Interviewer: The target is a cytidyltransferase-like domain-containing protein from the Parcubacteria group.

Target sequence: MTPVNLHPKTSNVERLKTVLVFGVFDLLHPGHIFFLEQARRYGDHLVVVVCRDDRAENSKGRRPVLSLEERLELIRALKSVDEAVPGDAPGEWSIITRYQPNIICLGFDQSTDRPEIQQQISALPQTPKIIKLPRRNGKELSSSILRRRLLD

Starting minibinder: MTKEERKESFRENSKEALKELLKHMEKDPREYEPVGKMYIKKIKEFGPENSEEYQKLVARLEKLVEKL

A model of the two together, with the target as the first chain:
Amino acid sequence: MTPVNLHPKTSNVERLKTVLVFGVFDLLHPGHIFFLEQARRYGDHLVVVVCRDDRAENSKGRRPVLSLEERLELIRALKSVDEAVPGDAPGEWSIITRYQPNIICLGFDQSTDRPEIQQQISALPQTPKIIKLPRRNGKELSSSILRRRLLD
Amino acid sequence: MTKEERKESFRENSKEALKELLKHMEKDPREYEPVGKMYIKKIKEFGPENSEEYQKLVARLEKLVEKL
């Protein structure tokens, strides 16, 4: 099932599209997997930024059940994921400039509105596309039991 | 978080996640195999107090993973 010419040659030397997503990804469930699969479809290389425990605690009011290392190990095992990396340490805002994504995919309740994120985006040589993945309703979108997004 | 708080949090949060996971795994067990294995590993590691309902969920999960 692997045709010889699955990917026609491209004329652009650096046209690999890096997709960046963010999340805590504590206790993984089908909604997380669906989100990552959707994000992977927007590019050639999916980098998943897994929030550190202190950042997750500050935003959610409690530490994740799984350690950062455990969450990274699990995310790295998913077929849709090319890389999984820890998020920035406290006080650092460099992950977006470090990975220079072409595309940032956001879950339903995520945004890039924070000034620190906007500063990183504006520092990039090329502005990434911001794609908010659609909210899915099981009954209206027909089929996937993965319609819940539990990314936060 | 203390070790006891982590154990209790896992027990409280994993039950509902496991119910939802099992619904999907019964339809497509191979897609969710890594997630199922993670739950089995953590259930063994944290050793949560077992209600009869929780034990039945775990048994269902183990059966699905074993067949893969």

Designer: Every structure and change in binding here is computed, not measured.

Interviewer: The binder's Arg6 hydrogen-bonds to the target's Val65 backbone and pairs with its Glu70, while binder Tyr32 rests on target Pro30 and Ile33. Is Arg6Lys with Tyr32Glu an upgrade?

Designer: No, a predicted sideways move, so the start remains the reference. Lys6 only grazes target Val65, and Glu32 keeps just Ile33. The contacts don't explain why these losses cost so little.

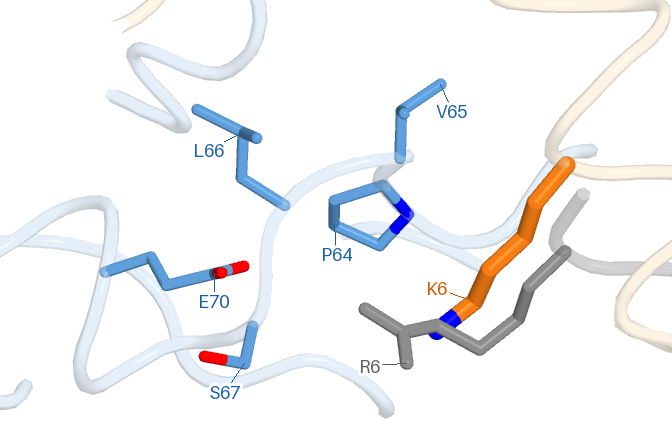
Arg6Lys near target Val65 and Glu70, with the old side chain gray, the new orange and target residues blue. Each close-up shows one of several predicted models, with close polar atoms joined by dashes; a bond that most other predictions lack is treated as absent in the text.

Interviewer: Binder Lys27 has no steady partner; Lys42 touches target Leu66 and forms a salt bridge with Glu70. How would you characterise Lys27Arg with Lys42Arg?

Designer: Unfavourable: predicted binding suffers, and the variant has no reliable placement. Both charges are preserved, so arginine's bulkier tip may fit poorly, though neither edit is isolated.

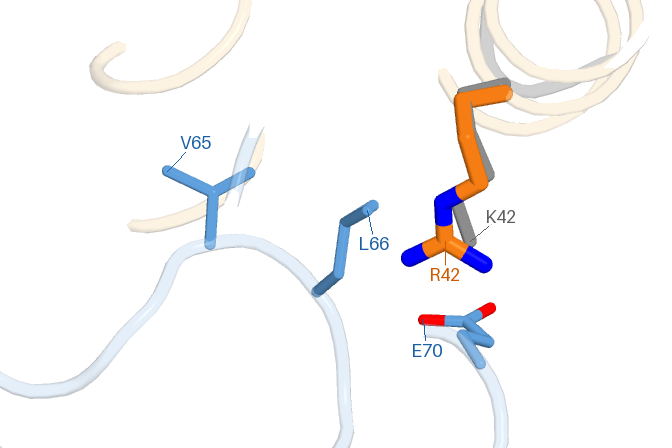
Lys42Arg overlaid on the reference pose, with target Val65, Leu66 and Glu70.

Interviewer: Binder Ser9 hydrogen-bonds to target Arg62, and Asn13 brushes target Leu27, Arg62 and Val65. What's the effect of Ser9Ile with Asn13Glu?

Designer: Positive, by prediction, making this the reference. Ile9 lies against target Arg62 and Val65, while Glu13 forms a salt bridge with Arg62. Together, nonpolar packing and charge pairing probably outweigh Glu13's closeness to the target's acidic Asp26.

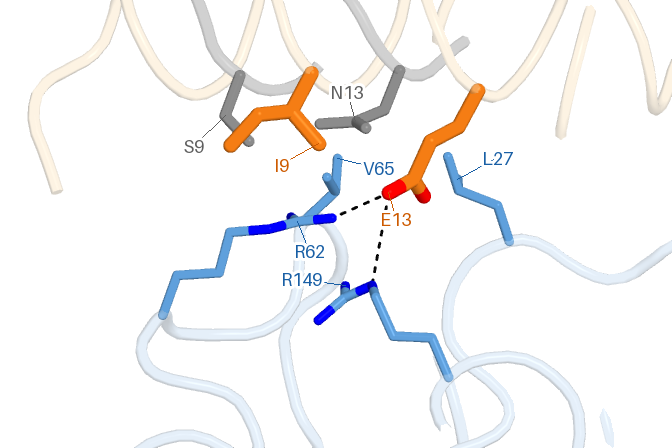
Ser9Ile and Asn13Glu beside target Leu27, Arg62 and Val65.

Interviewer: Binder Arg6 bonds to the target's Val65 backbone; Tyr39 touches target Leu27 and hydrogen-bonds to the Leu28 backbone. Arg6Ile with Tyr39Ile: keep, cut or indifferent?

Designer: Cut; predicted binding is far worse, with no trustworthy pose. Isoleucine's side chain offers neither hydrogen bond and has less reach, so either edit could be responsible.

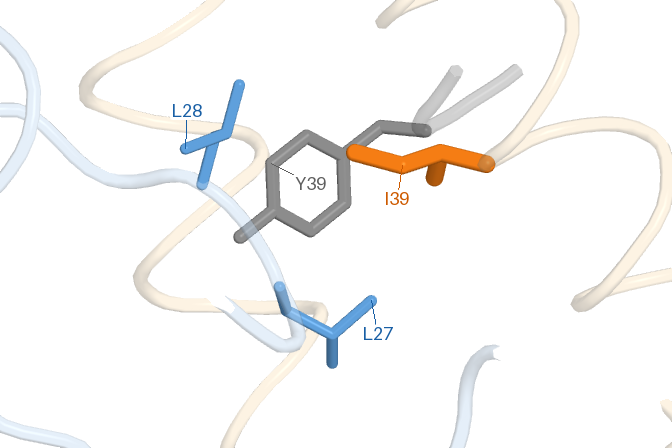
Tyr39Ile beside target Leu27 and Leu28.

Interviewer: Binder Ala17 only skims target Leu28, His29 and Pro30. Would swapping the reference for Ala17Ile improve our hit?

Designer: Yes, a large predicted improvement, and it becomes the reference. Ile17 settles against target Leu27 and His29, probably filling space that alanine leaves empty and burying more nonpolar surface. The binder's Glu13 also no longer sits close to target Asp26.

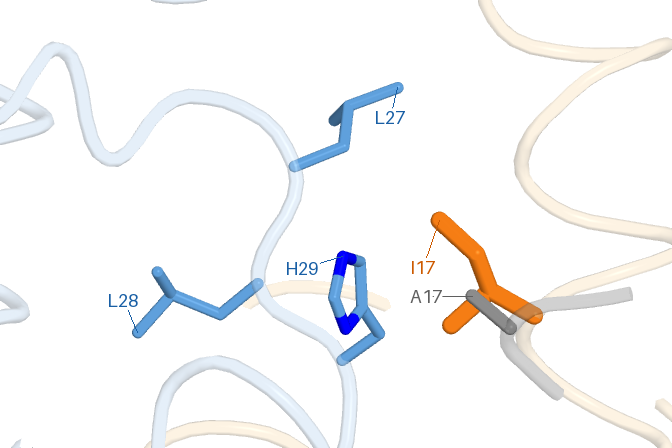
Ala17Ile beside target Leu27, Leu28 and His29.

Interviewer: Binder Val35 sits against target Leu28. Does Val35Leu weaken binding?

Designer: No, predicted binding is about unchanged, and valine stays. Leu35 also reaches target His29 and Ile33, but binder Tyr39 loses its contact with target Leu27. The gain and loss may cancel.

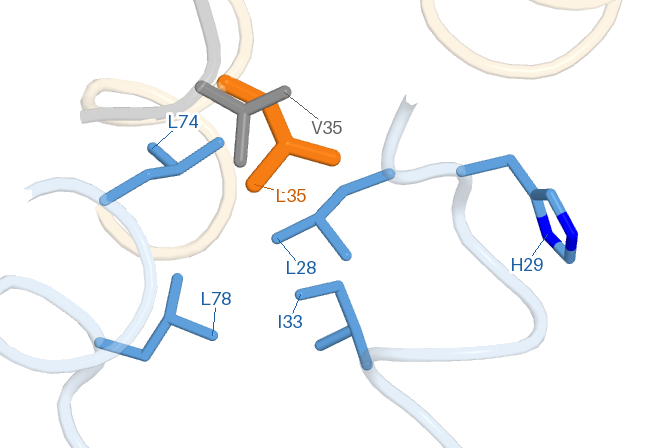
Val35Leu among target Leu28, His29, Ile33, Leu74 and Leu78.

Interviewer: Binder Leu21 leans on target Pro30. Is Leu21Gln an upgrade?

Designer: No, a large predicted downgrade. Gln21 still meets target Pro30, and binder Glu31 gains target Lys79, but binder Pro34 loses target Leu78. A polar amide probably suits the proline ring poorly, and leucine's shape may help hold the binder's helices in place.

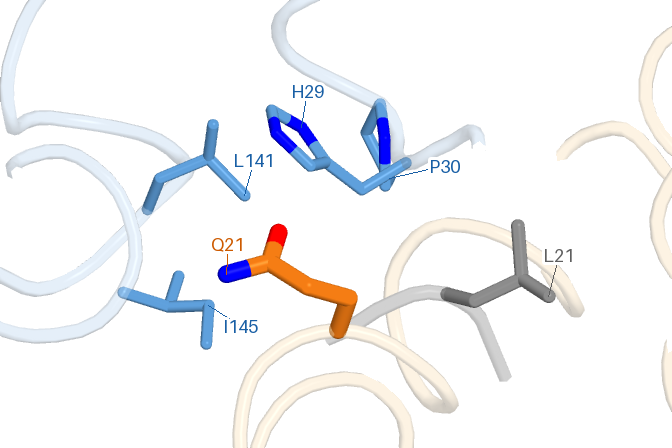
Leu21Gln near target His29, Pro30, Leu141 and Ile145.

Interviewer: Binder Glu20 contacts target Pro30; Glu31 contacts target Ile33 and lies near the like-charged Glu37. How would you characterise Glu20Asp with Glu31Arg?

Designer: Favourable: predicted binding improves, and both edits enter the reference. Arg31 forms a salt bridge with target Glu37, Asp20 grazes target Pro30 and Leu141, and binder Val35 gains target Ile33. Turning repulsion into attraction is a plausible reason, although Asp20's share can't be separated.

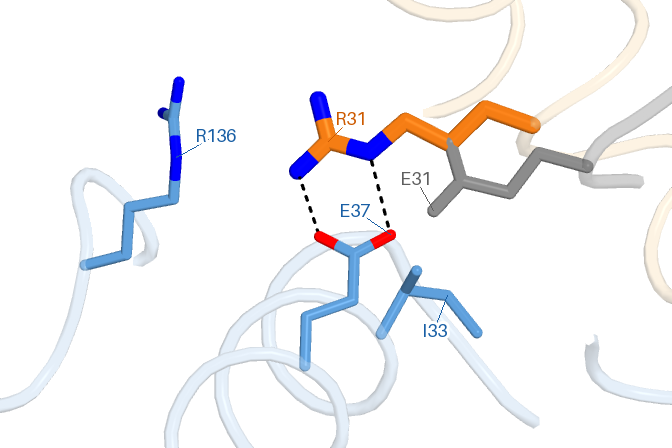
Glu31Arg near target Ile33, Glu37 and Arg136.

Interviewer: Binder Leu21 and Tyr32 both rest on target Pro30, and Tyr32 also covers Ile33. What does Leu21Ile with Tyr32Asn do?

Designer: Negative, strongly so in the prediction. Ile21 keeps target Pro30, but Asn32 hardly reaches Pro30 or Ile33. Lost coverage may matter, yet the earlier variant with Glu32 holds level, so isoleucine's different branching at 21 is also a suspect.

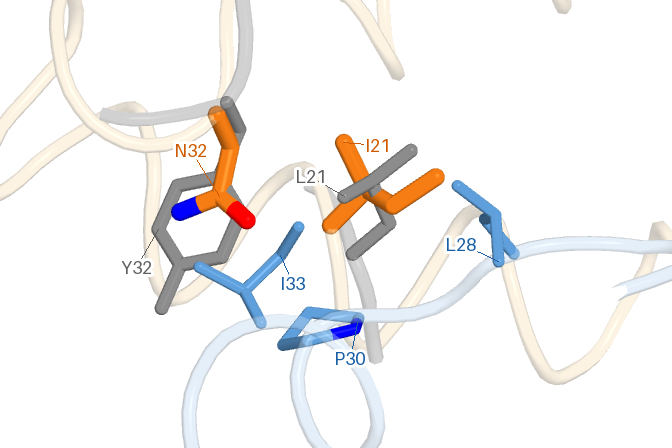
Leu21Ile and Tyr32Asn around target Leu28, Pro30 and Ile33.

Interviewer: Binder Arg31 pairs with target Glu37, and Tyr39 holds target Leu27 and the Leu28 backbone. What's your call on Arg31Trp with Tyr39Val?

Designer: Cut; predicted binding falls sharply, and the pose is uncertain. Tryptophan can't form the salt bridge, and valine lacks tyrosine's reach. The result echoes the variant with Ile39, but both carry a second edit.

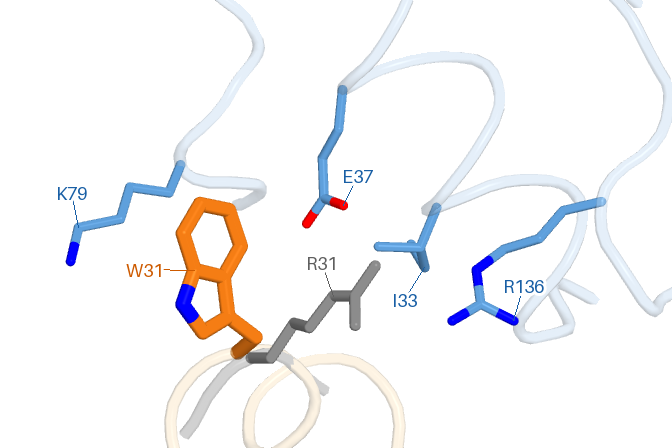
Arg31Trp overlaid on the reference pose, with target Ile33, Glu37, Lys79 and Arg136.

Interviewer: Binder Glu16 has no lasting target contact, while Tyr39 has those same partners, target Leu27 and Leu28. Would Glu16Arg with Tyr39Phe improve on the reference?

Designer: No, a predicted lateral change, so neither is kept. Arg16 finds no steady partner either. Phe39 keeps target Leu27 without the hydrogen bond to Leu28, suggesting that the ring matters more than its hydroxyl.

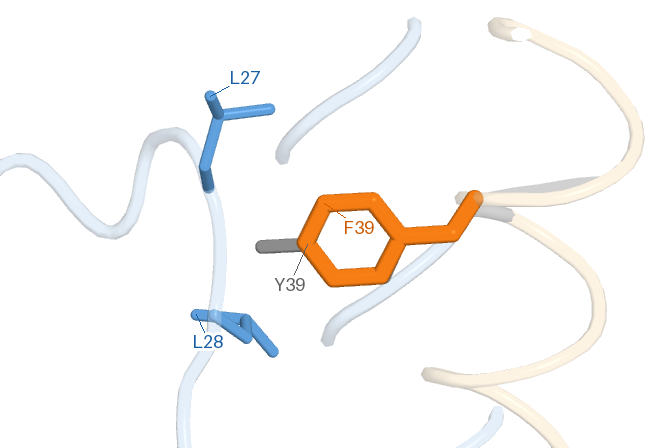
Tyr39Phe beside target Leu27 and Leu28.

Interviewer: Binder Arg31 bridges to target Glu37, and Tyr32 covers target Pro30 and Ile33. Does Arg31Lys with Tyr32Phe make a weaker binder?

Designer: No, predicted binding is about the same, and the reference stands. Lys31 retains the salt bridge and touches target Ile33. Phe32 keeps tyrosine's partners and, like binder His24, gains target Phe34. Preserving the charge and the ring appears sufficient, with no clear benefit from the extra contacts.

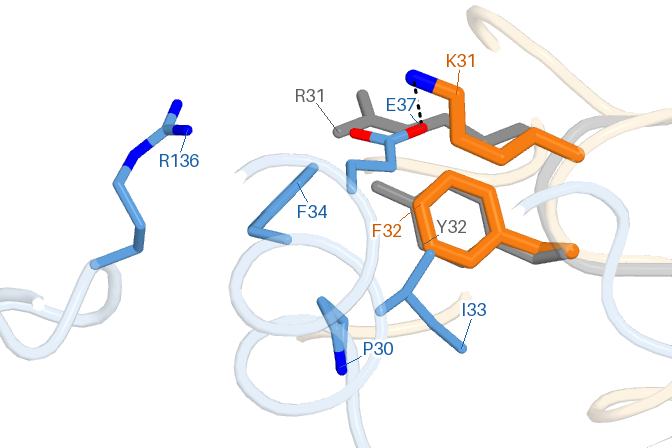
Arg31Lys and Tyr32Phe near target Pro30, Ile33, Phe34 and Glu37.

Interviewer: Binder Met38 nestles against target Leu66 and Leu74. Is Met38Phe an upgrade?

Designer: No, the prediction is a sideways move, and methionine stays. Phe38 meets the same leucines, but binder Tyr39 loses target Leu27 and binder Lys42 loses target Leu66. This greasy patch seems to accept either side chain, perhaps with the ring displacing its neighbours.

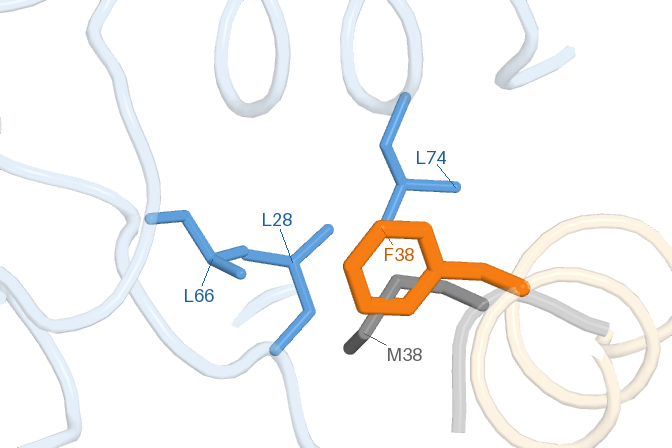
Met38Phe among target Leu28, Leu66 and Leu74.

Interviewer: Binder Glu12 makes no steady target contact, and Tyr39 again starts on target Leu27 and the Leu28 backbone. How would you characterise Glu12Lys with Tyr39Glu?

Designer: Unfavourable: binding is expected to suffer. Lys12 has no steady partner, and Glu39 only brushes the target's two leucines, although binder Met38 gains target Glu70. A carboxylate is probably a poor substitute for a ring on this nonpolar surface, though Lys12 could contribute.

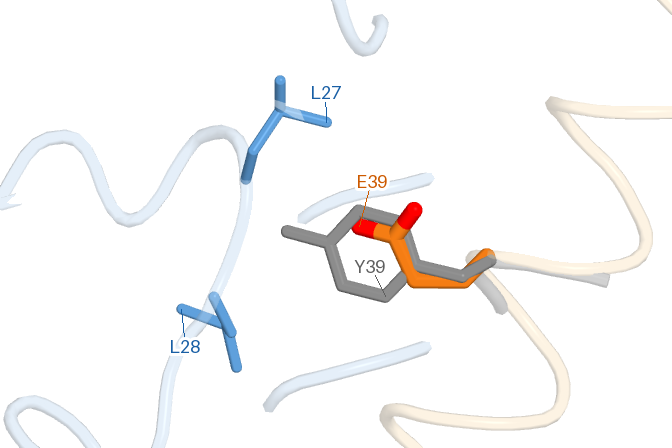
Tyr39Glu beside target Leu27 and Leu28.

Interviewer: Binder Glu13 touches target Leu27 and pairs with Arg62; Lys42 touches target Leu66 and pairs with Glu70. What's the effect of Glu13Leu with Lys42Asp?

Designer: Negative, by a wide predicted margin, with no dependable pose. Leucine can't pair with target Arg62, and aspartate would bring negative charge toward target Glu70. Either could account for the drop.

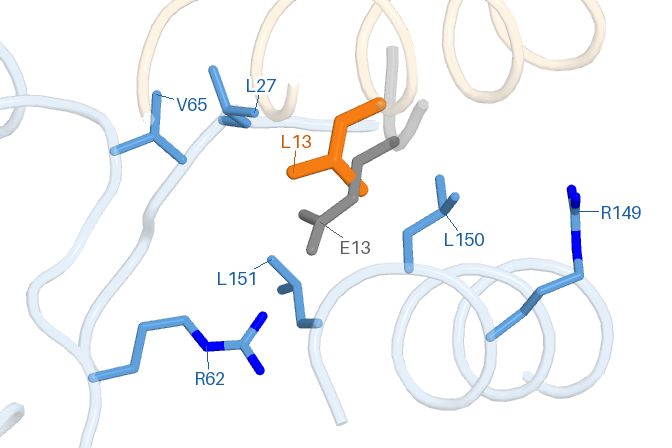
Glu13Leu near target Leu27, Arg62, Val65 and Arg149.

Interviewer: Binder Val35 fits against target Leu28 and Ile33. Val35His: keep, cut or indifferent?

Designer: Cut; predicted binding worsens greatly, and the binder shifts. His35 hydrogen-bonds to the target's Leu74 backbone and lies against Leu74 and Ala77. Meanwhile the binder's His24, Pro34 and Met38 lose target Pro30, Leu78 and Leu66, respectively. Since leucine is tolerated here, the trouble is probably a rigid, polar ring in a nonpolar site.

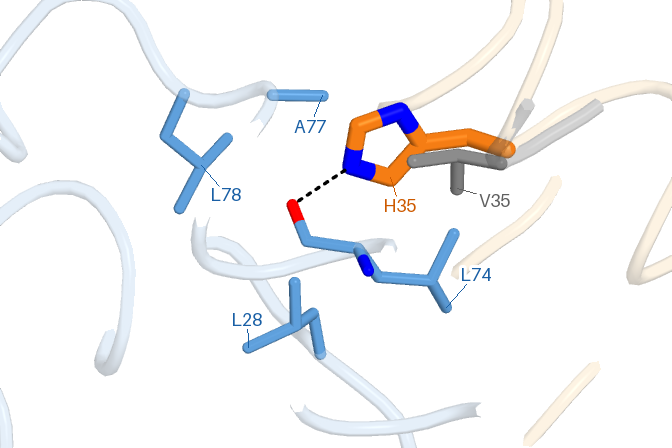
Val35His with the old binder overlaid on the new pose, near target Leu28, Leu74, Ala77 and Leu78.

Interviewer: Which design comes out best?

Designer: The one carrying Ser9Ile, Asn13Glu, Ala17Ile, Glu20Asp and Glu31Arg. It is predicted to bind far better than the start, with a confidently modelled interface.

Its sequence: MTKEERKEIFREESKEILKDLLKHMEKDPRRYEPVGKMYIKKIKEFGPENSEEYQKLVARLEKLVEKL

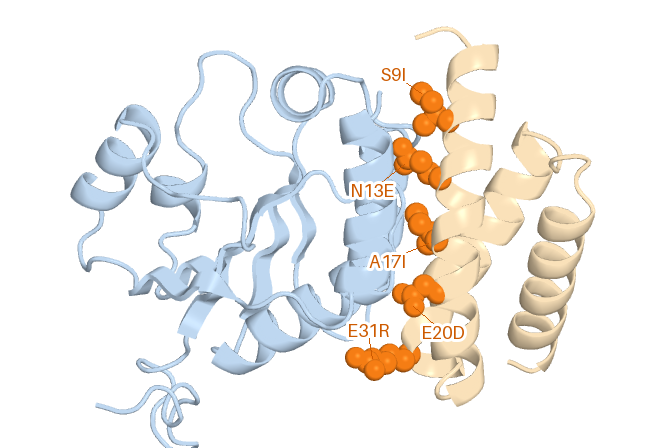
The final complex, with the target pale blue, the binder pale orange and side chains that differ from the start as orange spheres.

Interviewer: What does this target want from a binder?

Designer: The predictions favor close nonpolar packing along the target's stretch from Leu27 to Pro30. On the binder, that means isoleucine at 17, the clearest single gain, leucine at 21, valine or leucine at 35, and an aromatic ring at 39. Binder Ile9 and Phe10 cover target Val65, tyrosine or phenylalanine at 32 covers target Pro30 and Ile33, and methionine or phenylalanine at 38 covers target Leu66 and Leu74.

Around that core, they favor complementary charges: binder Glu13 for target Arg62, arginine or lysine at 31 for target Glu37, and binder Lys42 for target Glu70. That evidence comes from paired edits, so individual contributions are uncertain.

They argue against glutamine at binder position 21 and histidine at 35. More tentatively, avoid short branched or acidic side chains at 39, and replacing Lys42. Extra contacts alone bring no assured predicted gain, especially when neighbouring residues lose theirs.